# A nanobody on the helices of ribosomal protein bS20

The surface covered by this nanobody lay along the helices of bS20, a protein of the bacterial small ribosomal subunit, and extended onto a loop between them. It offered hydrophobic side chains, polar amides and a stretch where acidic and basic residues sat close together.

Target sequence: MANIKSQKKRILTNAKAAERNRAVRSELKTRVKTATASAGSEDDSSMRLAMSKIDRAVSKGVLHKNTAARKKSRLMQKINAGS

Starting nanobody: EVQLLESGGGLVQPGGSLRLSCAASGFTISKHLMSWVRQAPGKGPEWVSGILASRGTTYYADSVQGRFTISRDNSKNTLYLQMNSLRAEDTAVYYCARVGSPSESGSTPSGISYSRGQGTLVTVSS

A model of the two together, with the target as the first chain:
Amino acid sequence: MANIKSQKKRILTNAKAAERNRAVRSELKTRVKTATASAGSEDDSSMRLAMSKIDRAVSKGVLHKNTAARKKSRLMQKINAGS
Amino acid sequence: EVQLLESGGGLVQPGGSLRLSCAASGFTISKHLMSWVRQAPGKGPEWVSGILASRGTTYYADSVQGRFTISRDNSKNTLYLQMNSLRAEDTAVYYCARVGSPSESGSTPSGISYSRGQGTLVTVSS
């Protein structure tokens, strides 16, 4: 059983982790939107960044690898097949 | 005039291999996001694989990861798809696609347009 000081530390640590995960997910949404808007240009830097951030989210433990693969596939499906 | 011509399809047994080719003209393939998209009978288009313009980084749909390899030969302006360990579920018409600019006239309601060829049929059946 944890004392009050230990319980407060766990609450703060959990809140900080949740905020970090939310920030990563919010950035992913922005990068995917930007990559979609710039699809077809000769400059593929927005697409490369989106794909990189999805992969890094797996490394950070924010996404499971299967979720990341699905996100990349759906981005490419939208761009290539119009759905 | 932009043209894409797919070839190399055919009938193959499960577990077999095929290599698809896409000869491009009217543009330089290394300057565009190029993809393979497939459409099975009665289904909508499914993106299979893509290769980015500048560095040639490749991406694959989860359903083909580890079995298919996209590549290009810039000197021949040709895109390839090496398909190994083929399954019945891979049966489809395969299209080579160039993703177009959203600002081009003729854009779809989604705001993204693309060019693709007539396709090449791959049938995987015992």
């Amino acid at each position: 059983m944890a004392n009050i000081k230990s319980q407060k530390k766990r609450i703060l640590t959990n809140a900080k982790a949740a905020e970090r995960n939310r920030a990563v997910r919010s950035e992913l949404k922005t990068r995917v939107k930007t990559a979609t808007a710039s699809a077809g240009s000769e400059d593929d830097s927005s697409m490369r960044l989106a794909m990189s951030k999805i992969d890094r989210a797996v490394s950070k433990g924010v996404l499971h690898k299967n979720t990341a693969a699905r996100k990349k596939s759906r981005l490419m499906q939208k761009i290539n097949a119009g759905s | 005039e932009v043209q894409l011509l797919e070839s190399g399809g055919g009938l193959v047994q499960p577990g077999g291999s095929l290599r698809l080719s896409c000869a491009a003209s009217g543009f330089t393939i290394s300057k565009h996001l190029m993809s393979w998209v497939r459409q099975a009978p009665g289904k909508g288009p499914e993106w299979v694989s893509g290769i980015l313009a500048s560095r040639g980084t490749t991406y694959y749909a989860d359903s083909v990861q580890g079995r298919f390899t996209i590549s290009r030969d810039n000197s021949k302006n040709t895109l390839y798809l090496q398909m190994n360990s083929l399954r019945a579920e891979d049966t489809a018409v395969y299209y080579c696609a160039r993703v177009g600019s959203p600002s081009e006239s003729g854009s779809t309601p989604s705001g993204i347009s693309y060019s693709r060829g007539q396709g090449t049929l791959v049938t995987v059946s015992s």

Every structure and binding outcome here was computed rather than measured. Residues are numbered sequentially along each chain, without an antibody numbering scheme.

In the starting model, the nanobody's framework residue W47 rested against target S73, M76, Q77 and N80. CDR1 reached target E42, M76 and N80, CDR2 covered target D44, M47, R48 and M51, and CDR3 met target A39 and I79 through A81. Each round made two swaps in the parent sequence, meaning the best design up to that point.

## The methionine patch and the CDR3 flank

In round 1, Y59M+Y114Q was predicted to destabilize the complex. In the parent sequence, Y59 of CDR2 lay against target M51, and Y114 of CDR3 against target N80 and A81. The variant could not be placed reliably, so its contacts were unknown. Aromatic rings pair well with methionine, and losing that pairing may have contributed.

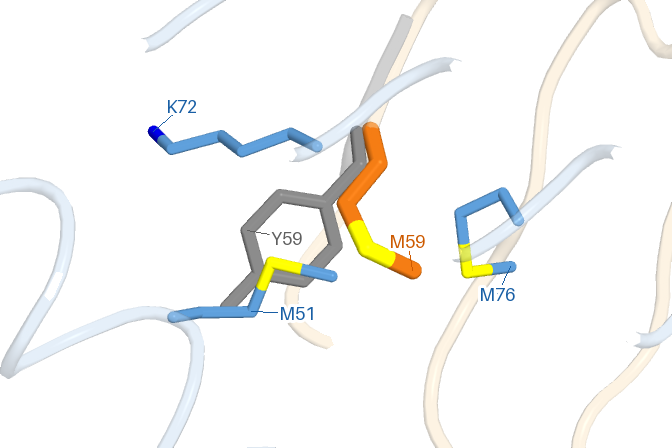
Y59M beside target M51, K72 and M76, with the old side chain in gray, the new one in orange and target residues in blue. Here and below, any dashes link polar atoms that lie close in one sampled model; the text follows the consensus of the predictions, so the two can differ.

Versus the parent sequence, the L52S+S110G variant of round 2 was predicted to be the weaker binder. L52 in CDR2 had nestled against target D44, M47 and R48, whereas S110 in CDR3 had no consistent partner. No dependable model emerged, but serine plausibly left empty some of the space that leucine had filled.

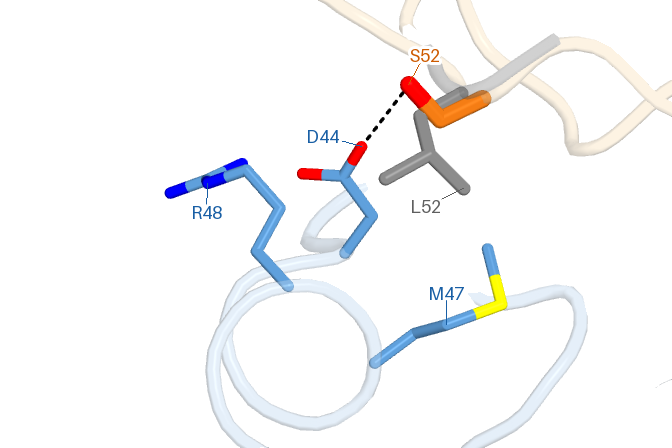
L52S with target D44, M47 and R48.

In round 3, S101A+Y114A was neutral for predicted binding, and the parent sequence was kept. In CDR3, S101 had only grazed target A39 and G40, while Y114 had covered target N80 and A81. Neither alanine held a steady contact. The ring at 114 thus seemed dispensable, which pointed toward Y59M as the costlier swap in round 1.

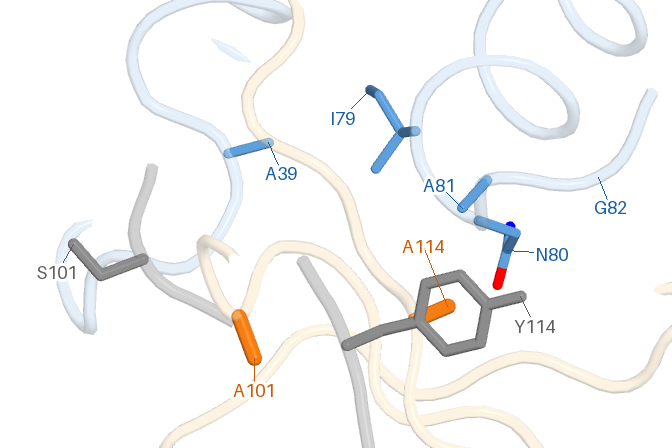
S101A+Y114A near target A39, N80 and A81.

## CDR2 and its CDR3 neighbors

After A53N+V99Y in round 4, the computed affinity was far lower. The backbone of A53 in CDR2 had hydrogen-bonded to target D44, and V99 in CDR3 had fitted against target A39 and I79. Both replacements were larger, so crowding was a reasonable guess, although the variant's position was too uncertain to show it.

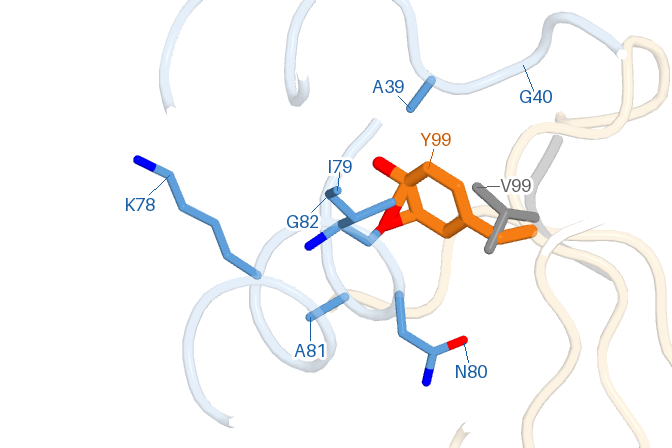
V99Y among target A39, G40, I79 and N80.

Round 5 examined A53S+Y59N, and the result was a loss of predicted binding relative to the parent sequence. The swaps altered the residue whose backbone bonded to target D44 and removed the ring from target M51. No trustworthy arrangement was found. A short, polar asparagine would probably cover methionine poorly, though the serine may have shared the blame.

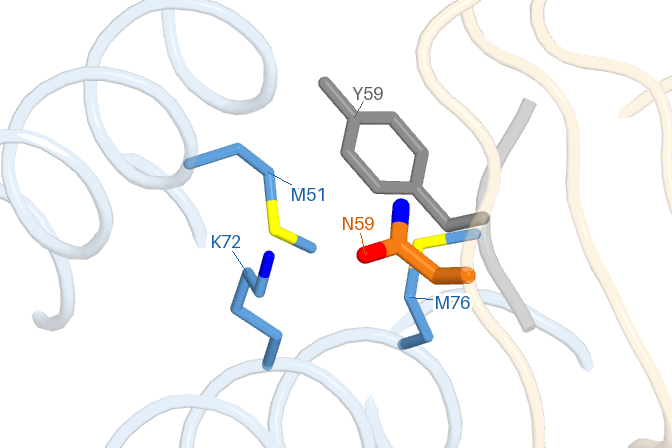
Y59N with target M51, K72 and M76.

In round 6, the S54A+Y59K variant was predicted to engage the target far less strongly than the parent sequence did. S54 in CDR2 had hydrogen-bonded to target D44 through both backbone and side chain. Alanine lacks the hydroxyl, and lysine offers target M51 a flexible, charged chain in place of a ring. Either could have mattered, and the new contacts remained unresolved.

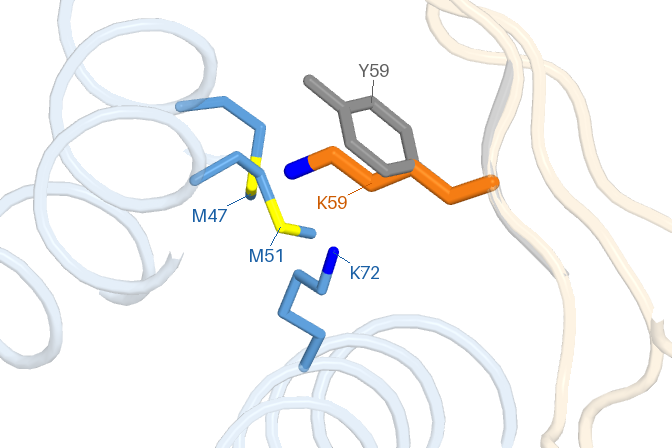
Y59K laid onto the parent sequence's pose, near target M47, M51 and K72.

The modelled outcome of L52Y+G100L in round 7 was a less stable complex. L52 had sat against target D44, M47 and R48, while G100 in CDR3 skimmed target A39 and G40. The variant had no clear placement. Both swaps added bulk, and replacing glycine may also have restricted the loop's shape.

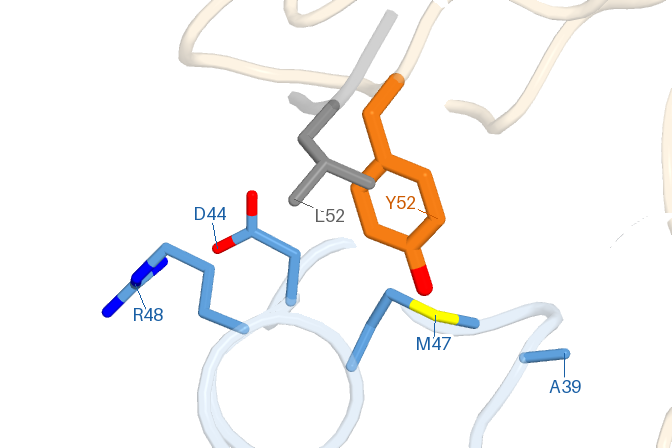
L52Y near target D44, M47 and R48.

Against the parent sequence, round 8's L52H+R55K variant was expected to be a much weaker binder. R55 in CDR2 had stood close to target R48, one positive charge beside another. Lysine kept that charge, while histidine put a polar ring in leucine's place. Packing may have suffered with no relief from repulsion, but no reliable structure was available to check.

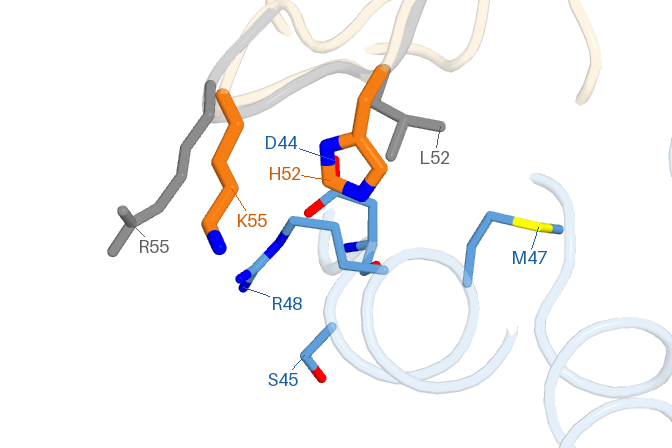
L52H+R55K laid onto the parent sequence's pose, beside target D44, M47 and R48.

In round 9, G50Y+S110T was unfavorable for predicted binding. G50 in CDR2 had only brushed target M76, and S110 had made no lasting contact. The variant's binding geometry was uncertain. A lightly touching glycine does not always mark spare room, and tyrosine may have been too large.

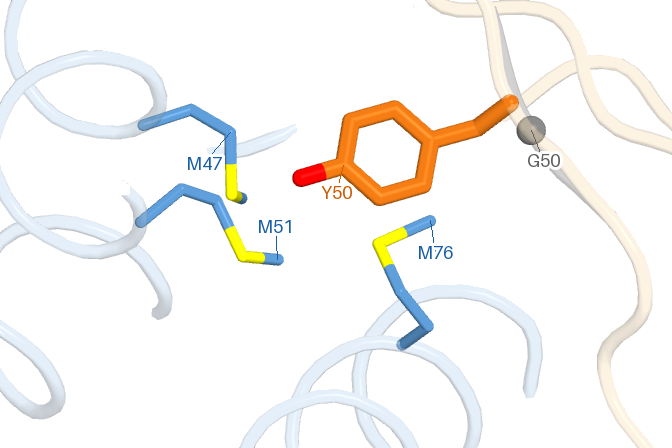
G50Y with target M47, M51 and M76.

## Around the target's acidic loop

After K31R+R55S in round 10, the predicted affinity was far higher. K31 in CDR1 had leaned on target E42, and arginine kept that contact while adding a salt bridge. Serine at 55 removed the positive charge beside target R48 and hydrogen-bonded to target D44 through both backbone and hydroxyl. Framework V37 also came into contact with target N80.

Both swaps appeared to suit the local charges, so neither could take sole credit. The pair was carried forward in the new parent sequence.

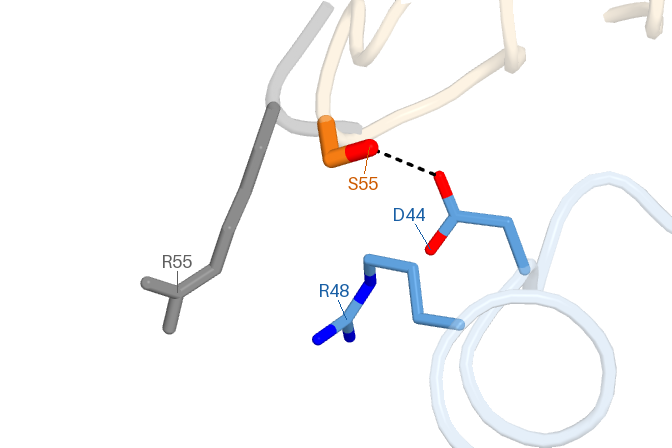
R55S beside target D44 and R48.

For L52Y+I112T in round 11, the result was a large loss of computed binding relative to this new parent sequence. I112 in CDR3 had made a hydrophobic contact with target I79, which the smaller, more polar threonine would probably weaken. Tyrosine again replaced the leucine next to target M47. The variant could not be positioned with confidence.

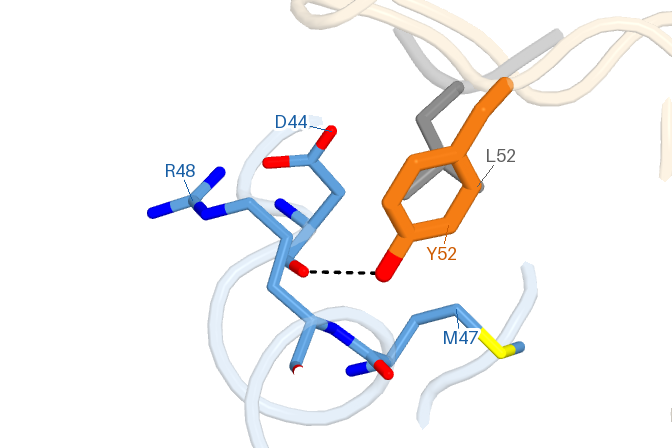
L52Y with target D44, M47 and R48.

## CDR3 along the target's C-terminal helix

In round 12, the S101P+I112W variant was modelled as engaging the target more strongly than the parent sequence did. Where I112 had met only target I79, tryptophan spanned target A39 and I79. Proline at 101, like the serine before it, merely grazed target G40. The broad ring probably covered the hydrophobic patch better, although proline may have helped by stiffening CDR3. Both swaps were kept.

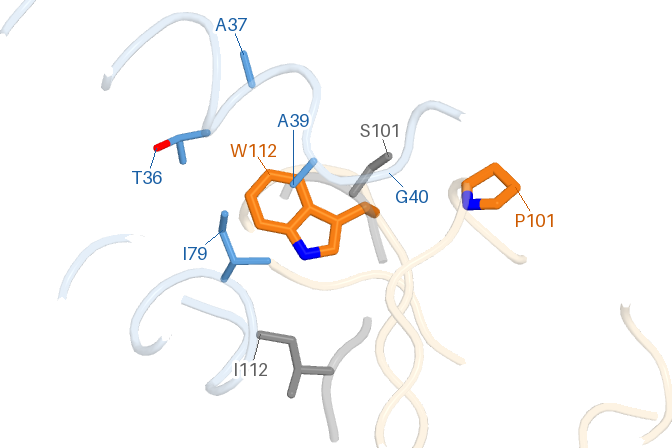
S101P+I112W near target A39, G40 and I79, with the old binder laid onto the new pose.

In round 13, S110R+W112Y was predicted to stabilize the complex further. Unlike the unengaged serine, R110 lay along target K78 and hydrogen-bonded to its backbone. Y112 preserved the packing against target A39 and I79 and added a hydrogen bond to the I79 backbone.

Carbonyls near the end of a helix often lack partners, which may explain why these hydrogen-bond donors fitted, even with arginine beside a lysine. Both swaps joined the parent sequence.

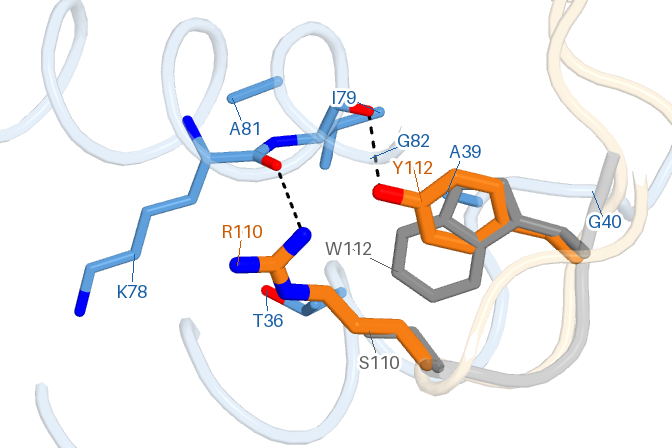
S110R+W112Y with target A39, K78 and I79.

## The CDR2 face

Versus that parent sequence, the L52V+G100K variant of round 14 was predicted to be a far weaker binder. Valine is hydrophobic but shorter than leucine, and may have fallen short of target D44, M47 and R48. Lysine added bulk and charge where G100 had lightly touched target G40. With no convincing model, the cause stayed open.

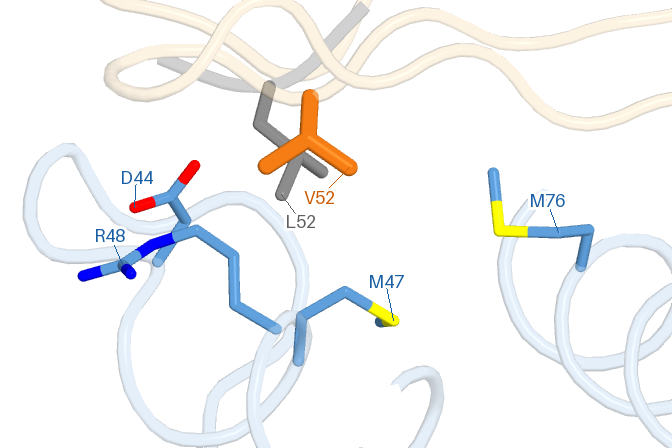
L52V near target D44, M47 and R48.

In round 15, T57Y+Y59T was unfavorable for computed binding. T57 in CDR2 had hardly reached target R48, whereas tyrosine pressed against target R48 and M51 and hydrogen-bonded to target D55 and K72. Threonine at 59, however, only skimmed target M51 and M76. Elsewhere, binder L33 gained contact with target I79, and binder R110 met target G82 but lost its bond to the target K78 backbone.

The added contacts alone did not explain the result. Losing the Y59 ring and the R110 bond may have outweighed them.

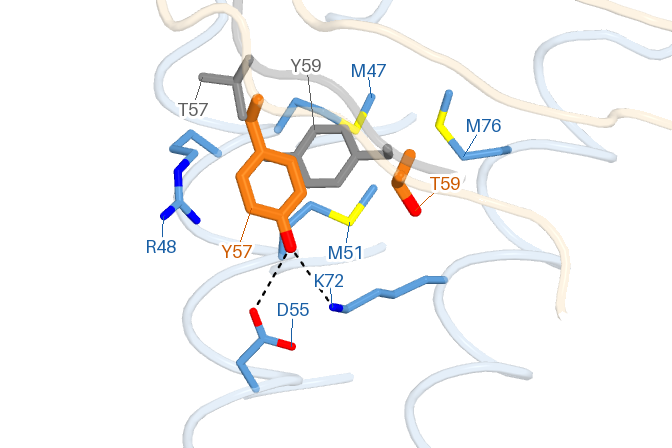
T57Y+Y59T among target R48, M51, D55 and K72.

After L52S+S54R in round 16, the predicted affinity was far lower. Serine at 52 touched and hydrogen-bonded to target D44 but gave up leucine's contacts with target M47 and R48. S54 had bonded to target D44 and the target E42 backbone, whereas arginine simply rested on E42. Binder S55 also lost its backbone bond to target D44, although binder Y59 gained contact with target M47. A positive charge near these acids was apparently no substitute for close packing and well-placed hydrogen bonds.

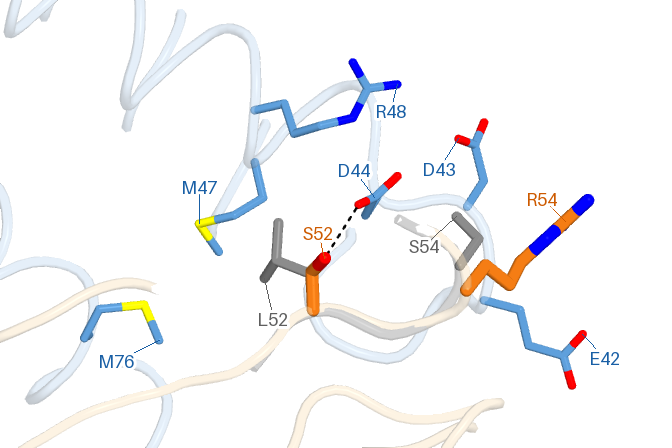
L52S+S54R with target E42, D44, M47 and R48.

## What bS20 wants from a binder

The best design was the round 13 variant, carrying K31R+R55S+S101P+S110R+I112Y. Its predicted binding was far better than that of the start.

Final nanobody: EVQLLESGGGLVQPGGSLRLSCAASGFTISRHLMSWVRQAPGKGPEWVSGILASSGTTYYADSVQGRFTISRDNSKNTLYLQMNSLRAEDTAVYYCARVGPPSESGSTPRGYSYSRGQGTLVTVSS

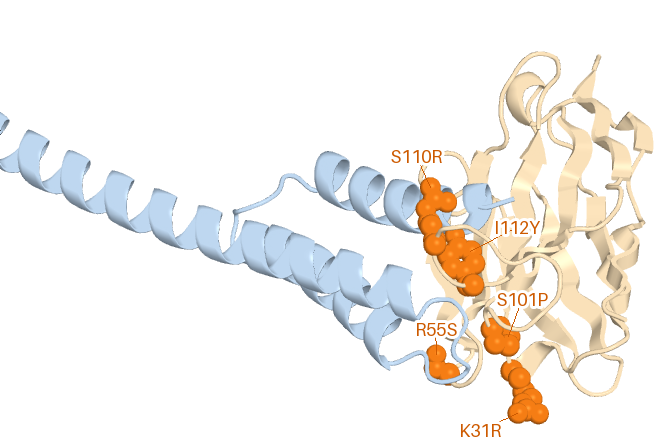
The whole final complex, with the target in pale blue, the binder in pale orange and side chains that differ from the start as orange spheres.

At the target's acidic loop, the predictions favored small hydrogen-bond donors, with binder S54 and S55 around target D44. They also favored R31 against target E42, although its salt bridge was absent from the final model. Along the C-terminal helix, they favored an aromatic residue at binder position 112, beside the compact V99, over target A39 and I79. Y112 and R110 also supplied bonds to the target backbone. Binder L33, S35, V37, P45 and W47 lined the same helix but were never varied.

The predictions also favored keeping leucine at binder position 52 and tyrosine at 59, against target M47 and M51 respectively. Every variant that replaced either fared worse, though always alongside a second swap. With the same caution, they argued against enlarging binder G50, A53, V99 or G100, removing the S54 hydroxyl, or leaving a positive charge at binder position 55 beside target R48.